Scientist: The target is a DUF559 domain-containing protein from Sphingobacteriaceae: MAKWGRPGQGKSIVKEIIDKGFIRIGDRFFHPSTAEAKSRLTPKKKRSKINRTGDINDTRNIRNKENHQDAFIRLIKLELDLEVWPEFYFCTERQFRIDYAIPELKIAIEQEGGIWMKGNSGHSSGSGIARDMEKNNLLVEKGWRLIRRQPNEMLSISTLCVIRKALQ

The starting binder is a nanobody, numbered sequentially along its chain: EVQLVESGGGLVQAGGSLRLSCAASGSISNSAVMRWYRQAPGKQRELVASILKNGNPDYVDSVKGRFTISRDNAENTLYLQMNSLKPEDTAVYYCWDLEDTRGARDYWGQGTQVTVSS

Co-folded model of the target and the binder:
């Protein structure tokens, strides 16, 4: 059953083209019968070059979008018709990631797990706090609007309401 | 794959009550969230209530205090208890289920008519 288990890669037009069997090579689309598609599909073990642009063309972001589809991403697509990118690298200066990004609107959604759980240091260490501050400042510099939620409320109506208000 | 079948709709006078049921053909214990939606004639489908996997319910403002969503994982059934019904609650009510899996699939029921007469 060829269901829509994976969302489009940032645009619905791109998803539709790929669903029709066309092969994306770079920024172009080719029918599987063309020489370009056959040439690119021949068995050549190649390491993809990592293109670290900090946007939707970043090869890390493209890979994460394909590999980390989940219920939250599906829910936001259904309710708001927005493409959510998981584990999104948003800048070139550092390798910071956004848990869930809506790049076309510069909305960043971060999960804050374990804020009431004690047991191990980690996030509350001095260096962890400093790193979080650097990340937040860079998000501001790059024009991102940050929404923070606890993991158990990600699928709630309240999370949808917060995102909707950011669309205004 | 899960099939969802709603029942319990009907005609009721304003102020009355109805209990909707949504029977699932498979286990709902792995549902990330289940919901009731409704659609009145000529209007867009709108959310009514949600219940998370952990049982935490949520409601839109227009039904808070009047409607109660619940789920019975052993019976694979979602419920909507509707009290103090108003004519504006008249709609087709739909059950919806979202899987808690990678590549999550969602499923819709066929709907059950609720009509609230004044």
């Amino acid at each position: 059953m060829a269901k829509w288990g994976r969302p489009g890669q940032g645009k619905s037009i791109v998803k539709e083209i790929i669903d029709k069997g066309f092969i994306r090579i770079g920024d172009r689309f080719f029918h599987p019968s063309t020489a370009e598609a056959k040439s690119r599909l021949t068995p050549k073990k190649k390491r993809s070059k990592i293109n670290r642009t900090g946007d939707i063309n970043d090869t890390r972001n493209i890979r994460n979008k394909e590999n980390h589809q989940d219920a939250f991403i599906r829910l936001i697509k259904l309710e708001l018709d927005l493409e959510v990118w998981p584990e999104f690298y948003f800048c070139t200066e550092r390798q910071f990631r956004i848990d869930y990004a809506i790049p076309e609107l510069k909305i960043a959604i971060e999960q804050e797990g374990g804020i009431w759980m004690k047991g191990n240091s980690g996030h509350s260490s001095g260096s962890g706090i400093a790193r979080d501050m650097e990340k937040n400042n860079l998000l501001v510099e790059k024009g991102w609007r940050l929404i923070r939620r606890q993991p158990n409320e990600m699928l709630s109506i309240s999370t949808l309401c917060v995102i909707r208000k950011a669309l205004q | 794959e899960v099939q969802l079948v709603e029942s319990g709709g009907g005609l009721v006078q304003a102020g009355g009550s109805l209990r909707l049921s949504c029977a699932a053909s498979g286990s709902i214990s792995n549902s990330a969230v289940m919901r009731w939606y409704r659609q009145a004639p000529g209007k867009q489908r709108e959310l009514v209530a949600s219940i998370l996997k952990n049982g935490n319910p949520d409601y839109v403002d227009s039904v808070k205090g009047r409607f109660t969503i619940s789920r019975d994982n052993a019976e694979n059934t979602l419920y909507l208890q509707m009290n103090s019904l108003k004519p504006e609650d008249t709609a087709v009510y739909y059950c919806w289920d979202l899987e808690d899996t990678r590549g999550a699939r969602d499923y819709w029921g066929q709907g059950t008519q609720v009509t609230v007469s004044s």

Colleague: All the structures and binding outcomes here are computed, not measured.

Scientist: The first step mutates the binder's arginine 35 to tyrosine and arginine 105 to glutamine. What is the predicted outcome?

Colleague: Unchanged binding, so the parent sequence stays. In CDR1, Arg35 forms a salt bridge with target Glu79. Tyr35 instead lies against target Leu75 and hydrogen-bonds to the backbone of target Leu155, in a shifted pose. New contacts may offset lost ones. Position 105, in CDR3, makes no lasting contact either way.

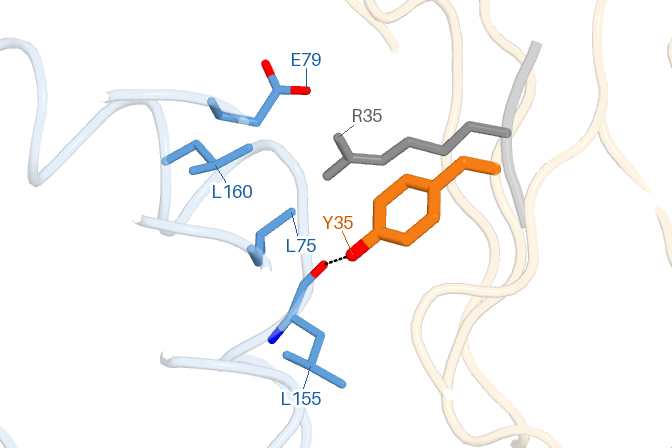
Arginine 35 to tyrosine near target Leu75, Glu79, Leu155 and Leu160, with the old side chain gray, the new orange and the target blue. These views use one predicted model apiece and draw its polar contacts as dashes; the description keeps to bonds found in a majority of the models.

Scientist: Does alanine 32 to lysine leave predicted binding intact?

Colleague: No, it impairs it severely. Ala32, in CDR1, only grazes target Ala71 and Leu155, and the lysine variant has no reliable pose. A long, charged side chain may not fit there.

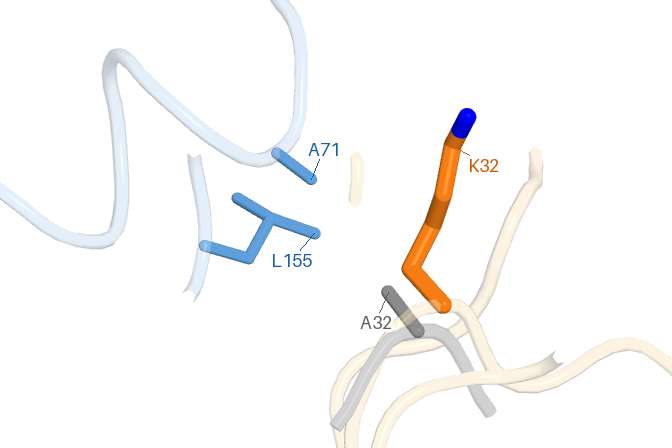
Alanine 32 to lysine, beside target Ala71 and Leu155.

Scientist: Is aspartate 106 to glutamine predicted to improve on the parent sequence?

Colleague: No, they are roughly equal. This CDR3 residue trades a salt bridge with target Arg74 for packing against target Leu78, so the charge pair seems dispensable.

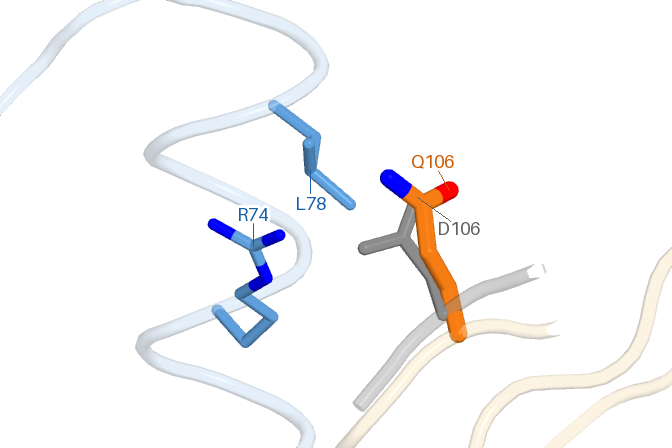
Aspartate 106 to glutamine, with target Arg74 and Leu78.

Scientist: True or false: alanine 32 to tyrosine would outperform the parent sequence.

Colleague: False, it is predicted to do far worse, again without a trustworthy pose. A neutral ring fails as lysine does, which suggests that size is the problem near target Ala71 and Leu155.

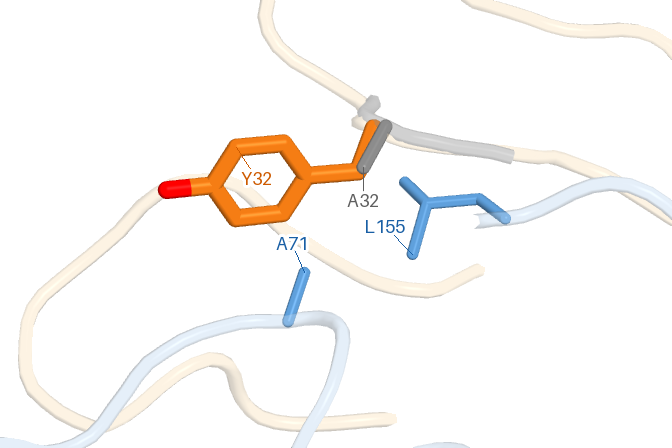
Alanine 32 to tyrosine, beside target Ala71 and Leu155.

Scientist: If we introduce aspartate 58 to glutamine, should we expect improvement?

Colleague: No, expect no meaningful change. Asp58, in CDR2, rests on target Ile157 and hydrogen-bonds to its backbone. Glutamine preserves both contacts and also reaches target Ser156, without apparent benefit.

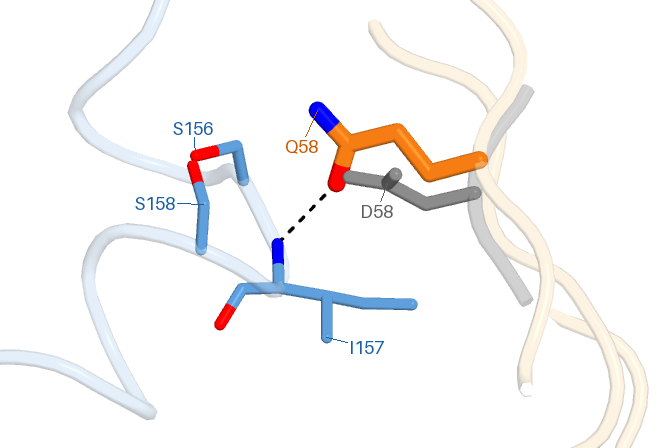
Aspartate 58 to glutamine, with target Ser156, Ile157 and Ser158.

Scientist: Can serine 50 to histidine out-bind the parent sequence?

Colleague: No, it is predicted to fall short. Ser50, in CDR2, sits against target Ile157. Histidine touches target Ser156 too, but binder Asp58 loses its hydrogen bond to the Ile157 backbone. The ring may crowd that neighbor.

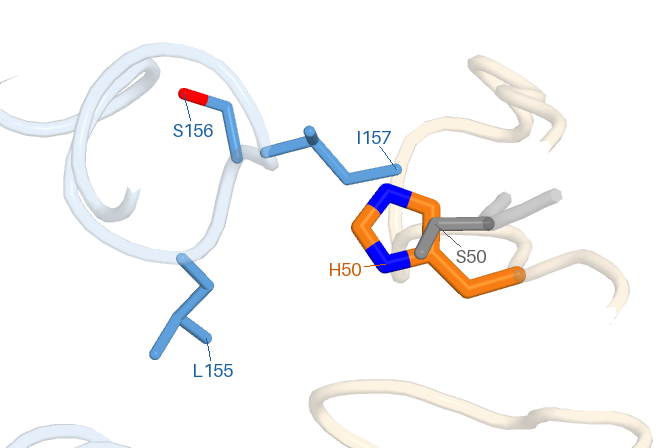
Serine 50 to histidine, with target Leu155, Ser156 and Ile157.

Scientist: How would you characterise arginine 35 to glutamine with leucine 98 to tyrosine?

Colleague: Greatly impaired binding is predicted, with no dependable pose. The mutations replace the salt-bridge partner of target Glu79 and a CDR3 leucine that nestles against target Ala71 and Arg74. Either could be responsible, or both.

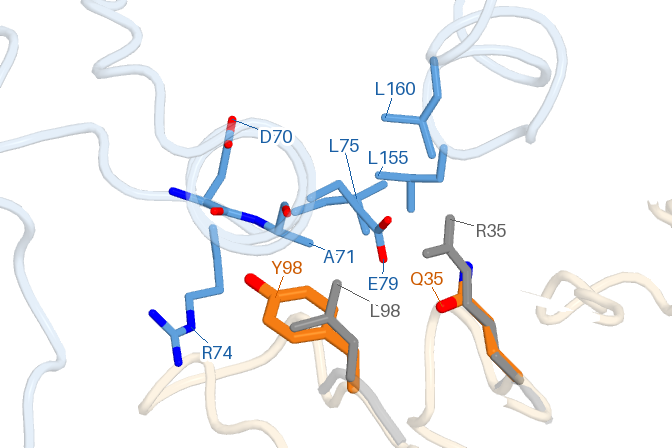
Leucine 98 to tyrosine and arginine 35 to glutamine, overlaid on the earlier pose, near target Ala71, Arg74, Leu75 and Glu79.

Scientist: Does leucine 52 to glutamine preserve binding?

Colleague: Yes, predicted binding is essentially untouched. Leu52, in CDR2, leans on target Leu155. Glutamine keeps that contact and hydrogen-bonds to the backbone of target Asn152, perhaps compensating for being less hydrophobic.

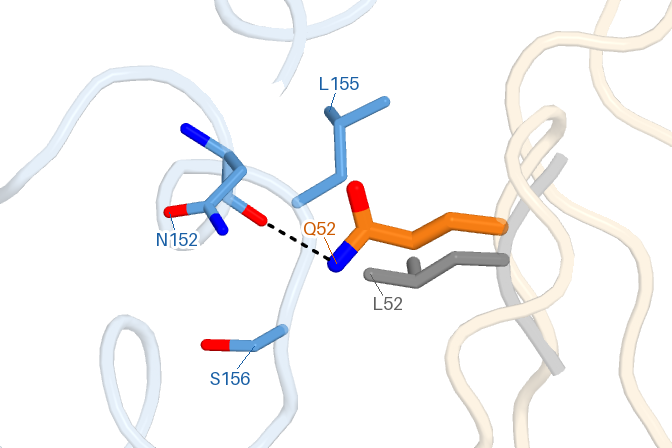
Leucine 52 to glutamine, with target Asn152, Leu155 and Ser156.

Scientist: Is tyrosine 59 to methionine a predicted improvement?

Colleague: No, it is about level. Both side chains at this CDR2 position merely brush target Ile157, so little seems to depend on the ring.

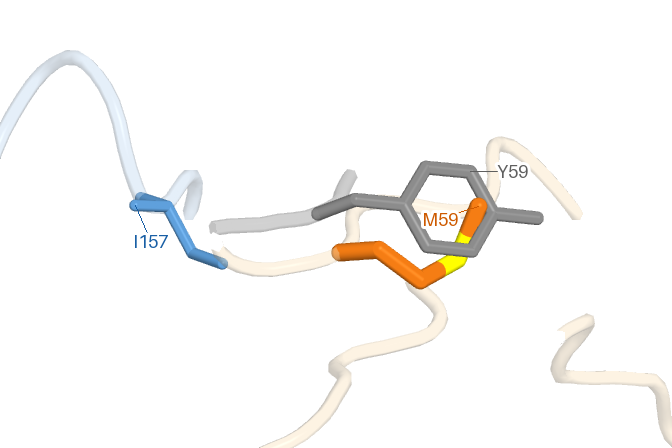
Tyrosine 59 to methionine, near target Ile157.

Scientist: True or false: aspartate 106 to leucine would beat the parent sequence.

Colleague: False, they are predicted to tie. Like glutamine, leucine gives up the salt bridge to target Arg74 and settles against target Leu78. The position appears to accept charged, polar or hydrophobic residues.

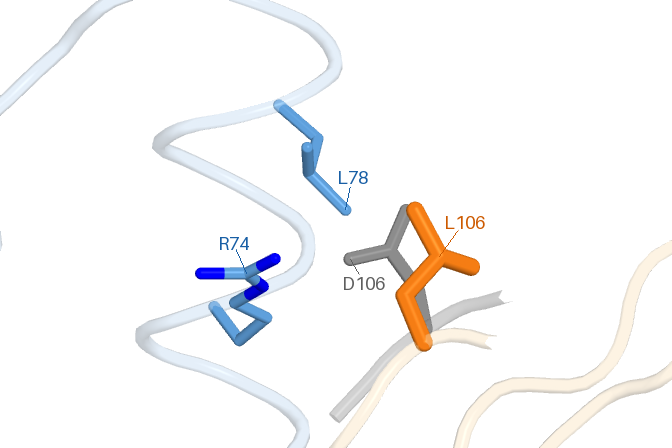
Aspartate 106 to leucine, with target Arg74 and Leu78.

Scientist: Should we expect a gain from proline 57 to threonine with aspartate 58 to glutamate?

Colleague: Yes, improvement is expected, and this becomes the parent sequence. Glu58 retains aspartate's contacts with target Ile157, adds packing on target Ser156 and hydrogen-bonds to the backbone of target Ser158. A longer reach may let its carboxylate accept bonds from both backbone amides. Position 57 has no persistent contact before or after, but removing proline could relax CDR2, so the credit stays with the pair.

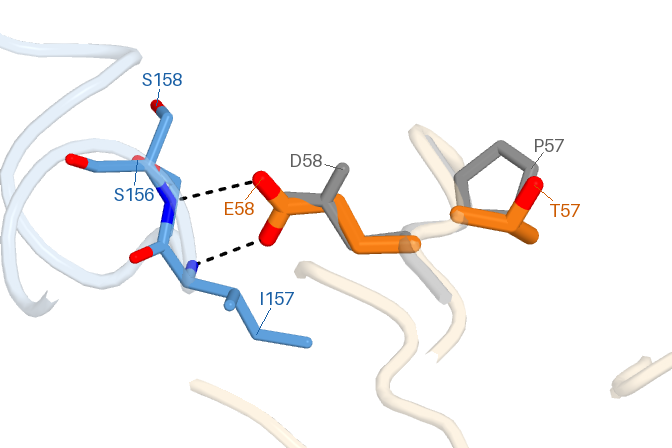
Aspartate 58 to glutamate and proline 57 to threonine, with target Ser156, Ile157 and Ser158.

Scientist: Can alanine 104 to glycine with arginine 105 to tyrosine out-bind this parent sequence?

Colleague: No, predicted binding falls short. In CDR3, Gly104 swaps alanine's packing on target Ala71 for a backbone hydrogen bond to target Arg74, while position 105 remains uninvolved. Binder Ser50 also loses target Ile157, and binder Glu58 its bond to target Ser158. The missing methyl group may matter, but this step does not isolate it.

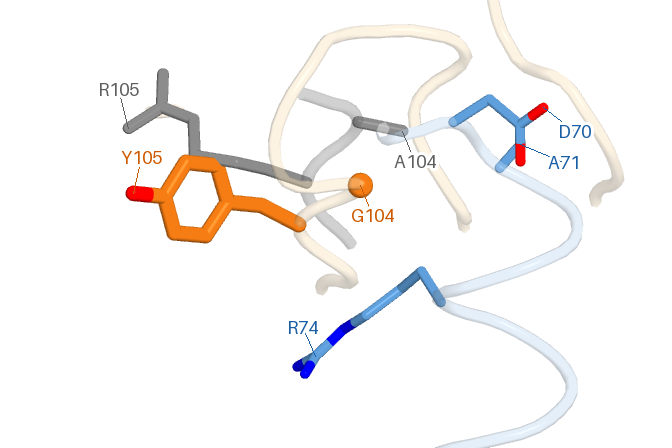
Alanine 104 to glycine and arginine 105 to tyrosine, with target Asp70, Ala71 and Arg74.

Scientist: What is the predicted outcome of tyrosine 59 to phenylalanine?

Colleague: Unchanged binding, although the pose moves. Either ring only skims target Ile157, and the hydroxyl seems unnecessary.

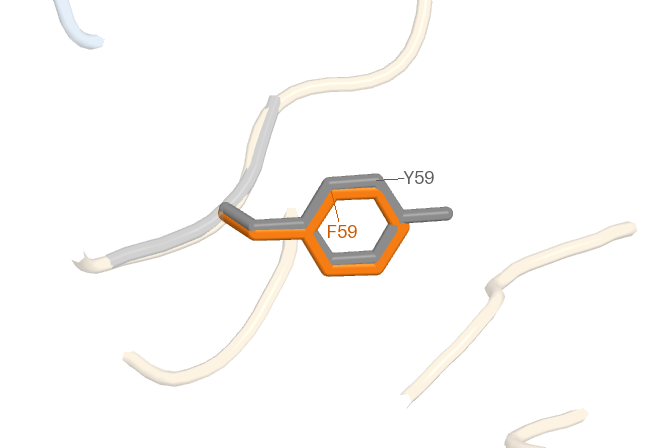
Tyrosine 59 to phenylalanine, with the old binder overlaid on the new pose.

Scientist: Does leucine 98 to phenylalanine leave binding intact?

Colleague: Yes, it is predicted to improve it, and is carried forward. In the parent sequence, Leu98 touches target Ala71, Arg74 and Leu75, and phenylalanine extends to target Leu78 as well. The pose shifts, and several hydrogen bonds disappear, including binder Tyr37's to target Glu79. Fuller coverage of the helix's nonpolar face probably outweighs them.

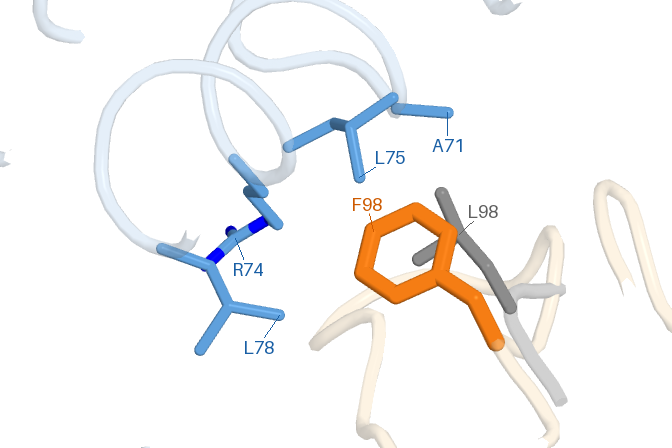
Leucine 98 to phenylalanine, with target Ala71, Arg74, Leu75 and Leu78.

Scientist: Is phenylalanine 98 to leucine with arginine 105 to valine a predicted improvement?

Colleague: No, it is a step backward. Leucine lets go of target Leu75 and Leu78 as the pose moves. Binder Tyr37 bonds to target Glu79 again and binder Asp106 pairs with target Arg74, apparently without making up the loss. Position 105 still makes no stable contact. Given the previous step, the missing ring is the likelier cause.

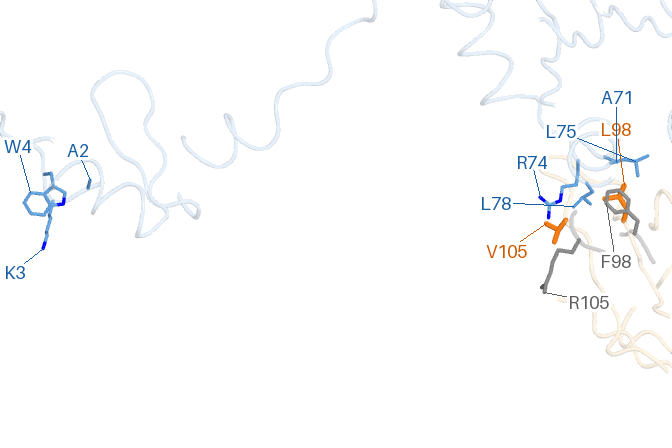
Phenylalanine 98 to leucine and arginine 105 to valine, with target residues including Ala71, Arg74, Leu75 and Leu78.

Scientist: True or false: asparagine 54 to histidine would outperform the parent sequence.

Colleague: False, a tie is predicted. Asn54, in CDR2, hardly reaches target Asn152, and histidine holds no contact in a shifted pose. The position looks peripheral.

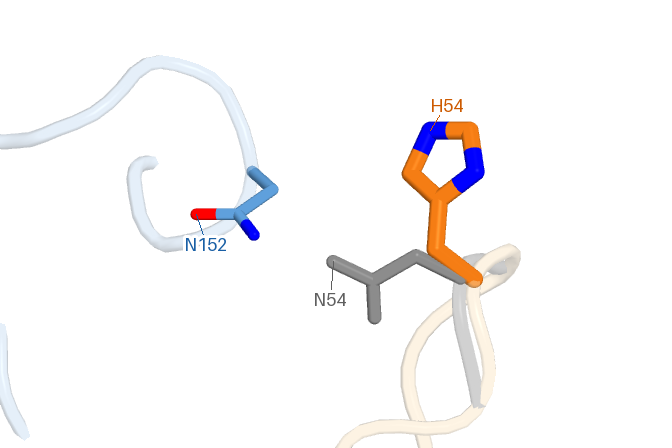
Asparagine 54 to histidine near target Asn152, with the old binder overlaid on the new pose.

Scientist: If we introduce threonine 101 to glycine, should the binder improve?

Colleague: Yes, improvement is expected, giving a new parent sequence. Thr101, in CDR3, has no regular contact, whereas Gly101 forms a backbone-to-backbone hydrogen bond with target Ala71. Neighboring binder Arg102 now bonds to the backbones of target Glu66 and Asn67 and lies against target Gln69. Glycine's flexibility may let the loop settle closer.

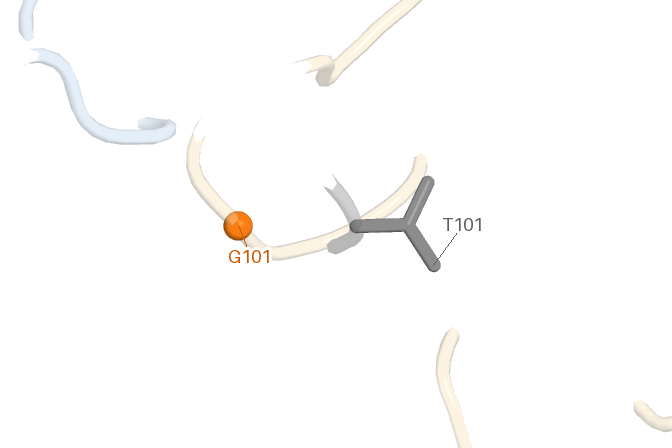
Threonine 101 to glycine in the binder.

Scientist: Can tryptophan 96 to phenylalanine out-bind the parent sequence?

Colleague: No, it is predicted to fall far short. Trp96, in CDR3, only lightly touches target Leu75, Leu78 and Glu79. Phenylalanine packs against Leu78, and binder Arg35 and Tyr37 gain contacts. However, binder Phe98 loses target Leu78, binder Gly101 its bond to target Ala71, and binder Arg102 its packing on target Gln69. Tryptophan may brace CDR3, though its direct contacts hardly explain so large a drop.

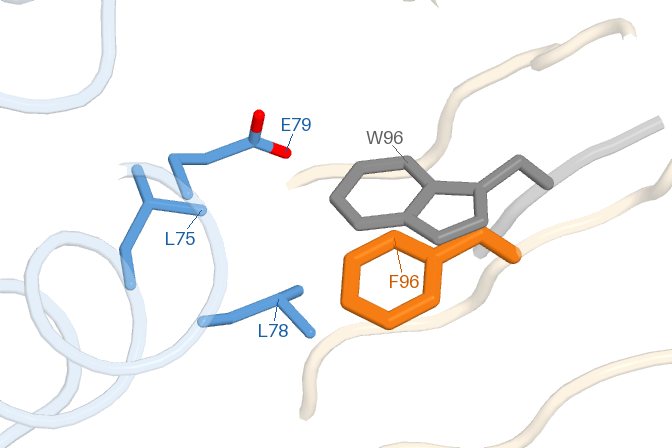
Tryptophan 96 to phenylalanine, with target Leu75, Leu78 and Glu79.

Scientist: Which design is best overall?

Colleague: The one carrying proline 57 to threonine, aspartate 58 to glutamate, leucine 98 to phenylalanine and threonine 101 to glycine. It is predicted to bind far better than the start, with a confidently modelled interface: EVQLVESGGGLVQAGGSLRLSCAASGSISNSAVMRWYRQAPGKQRELVASILKNGNTEYVDSVKGRFTISRDNAENTLYLQMNSLKPEDTAVYYCWDFEDGRGARDYWGQGTQVTVSS

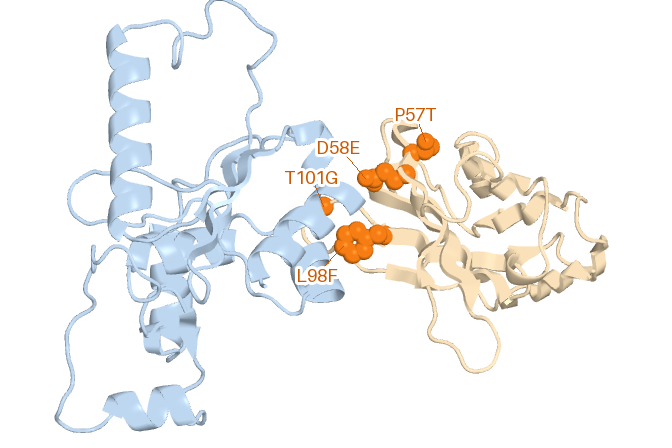
The final complex, with the target pale blue, the binder pale orange and the mutated side chains as orange spheres.

Scientist: So what does this target want from a binder?

Colleague: The predictions favor holding two patches. On the target helix bearing Ala71, Arg74, Leu75 and Leu78, they favor a nonpolar ring at binder position 98, with Trp96 and Ala104 retained. A flexible Gly101 appears to help binder Arg102 reach the target backbone at Glu66 and Asn67.

Around target Leu155 to Ser158, they favor binder Glu58, accompanied by Thr57, for backbone hydrogen bonds. Binder Leu47 and a small Ser50 pack against target Ile157, and binder Leu52 against target Leu155. Binder Arg35 pairs with target Glu79, though that salt bridge appears replaceable. Binder positions 52, 54, 59 and 106 tolerate the substitutions tried.

The predictions argue against bulk at binder positions 32 and 50, a smaller ring at 96, and combining Gln35 with Tyr98 or Gly104 with Tyr105.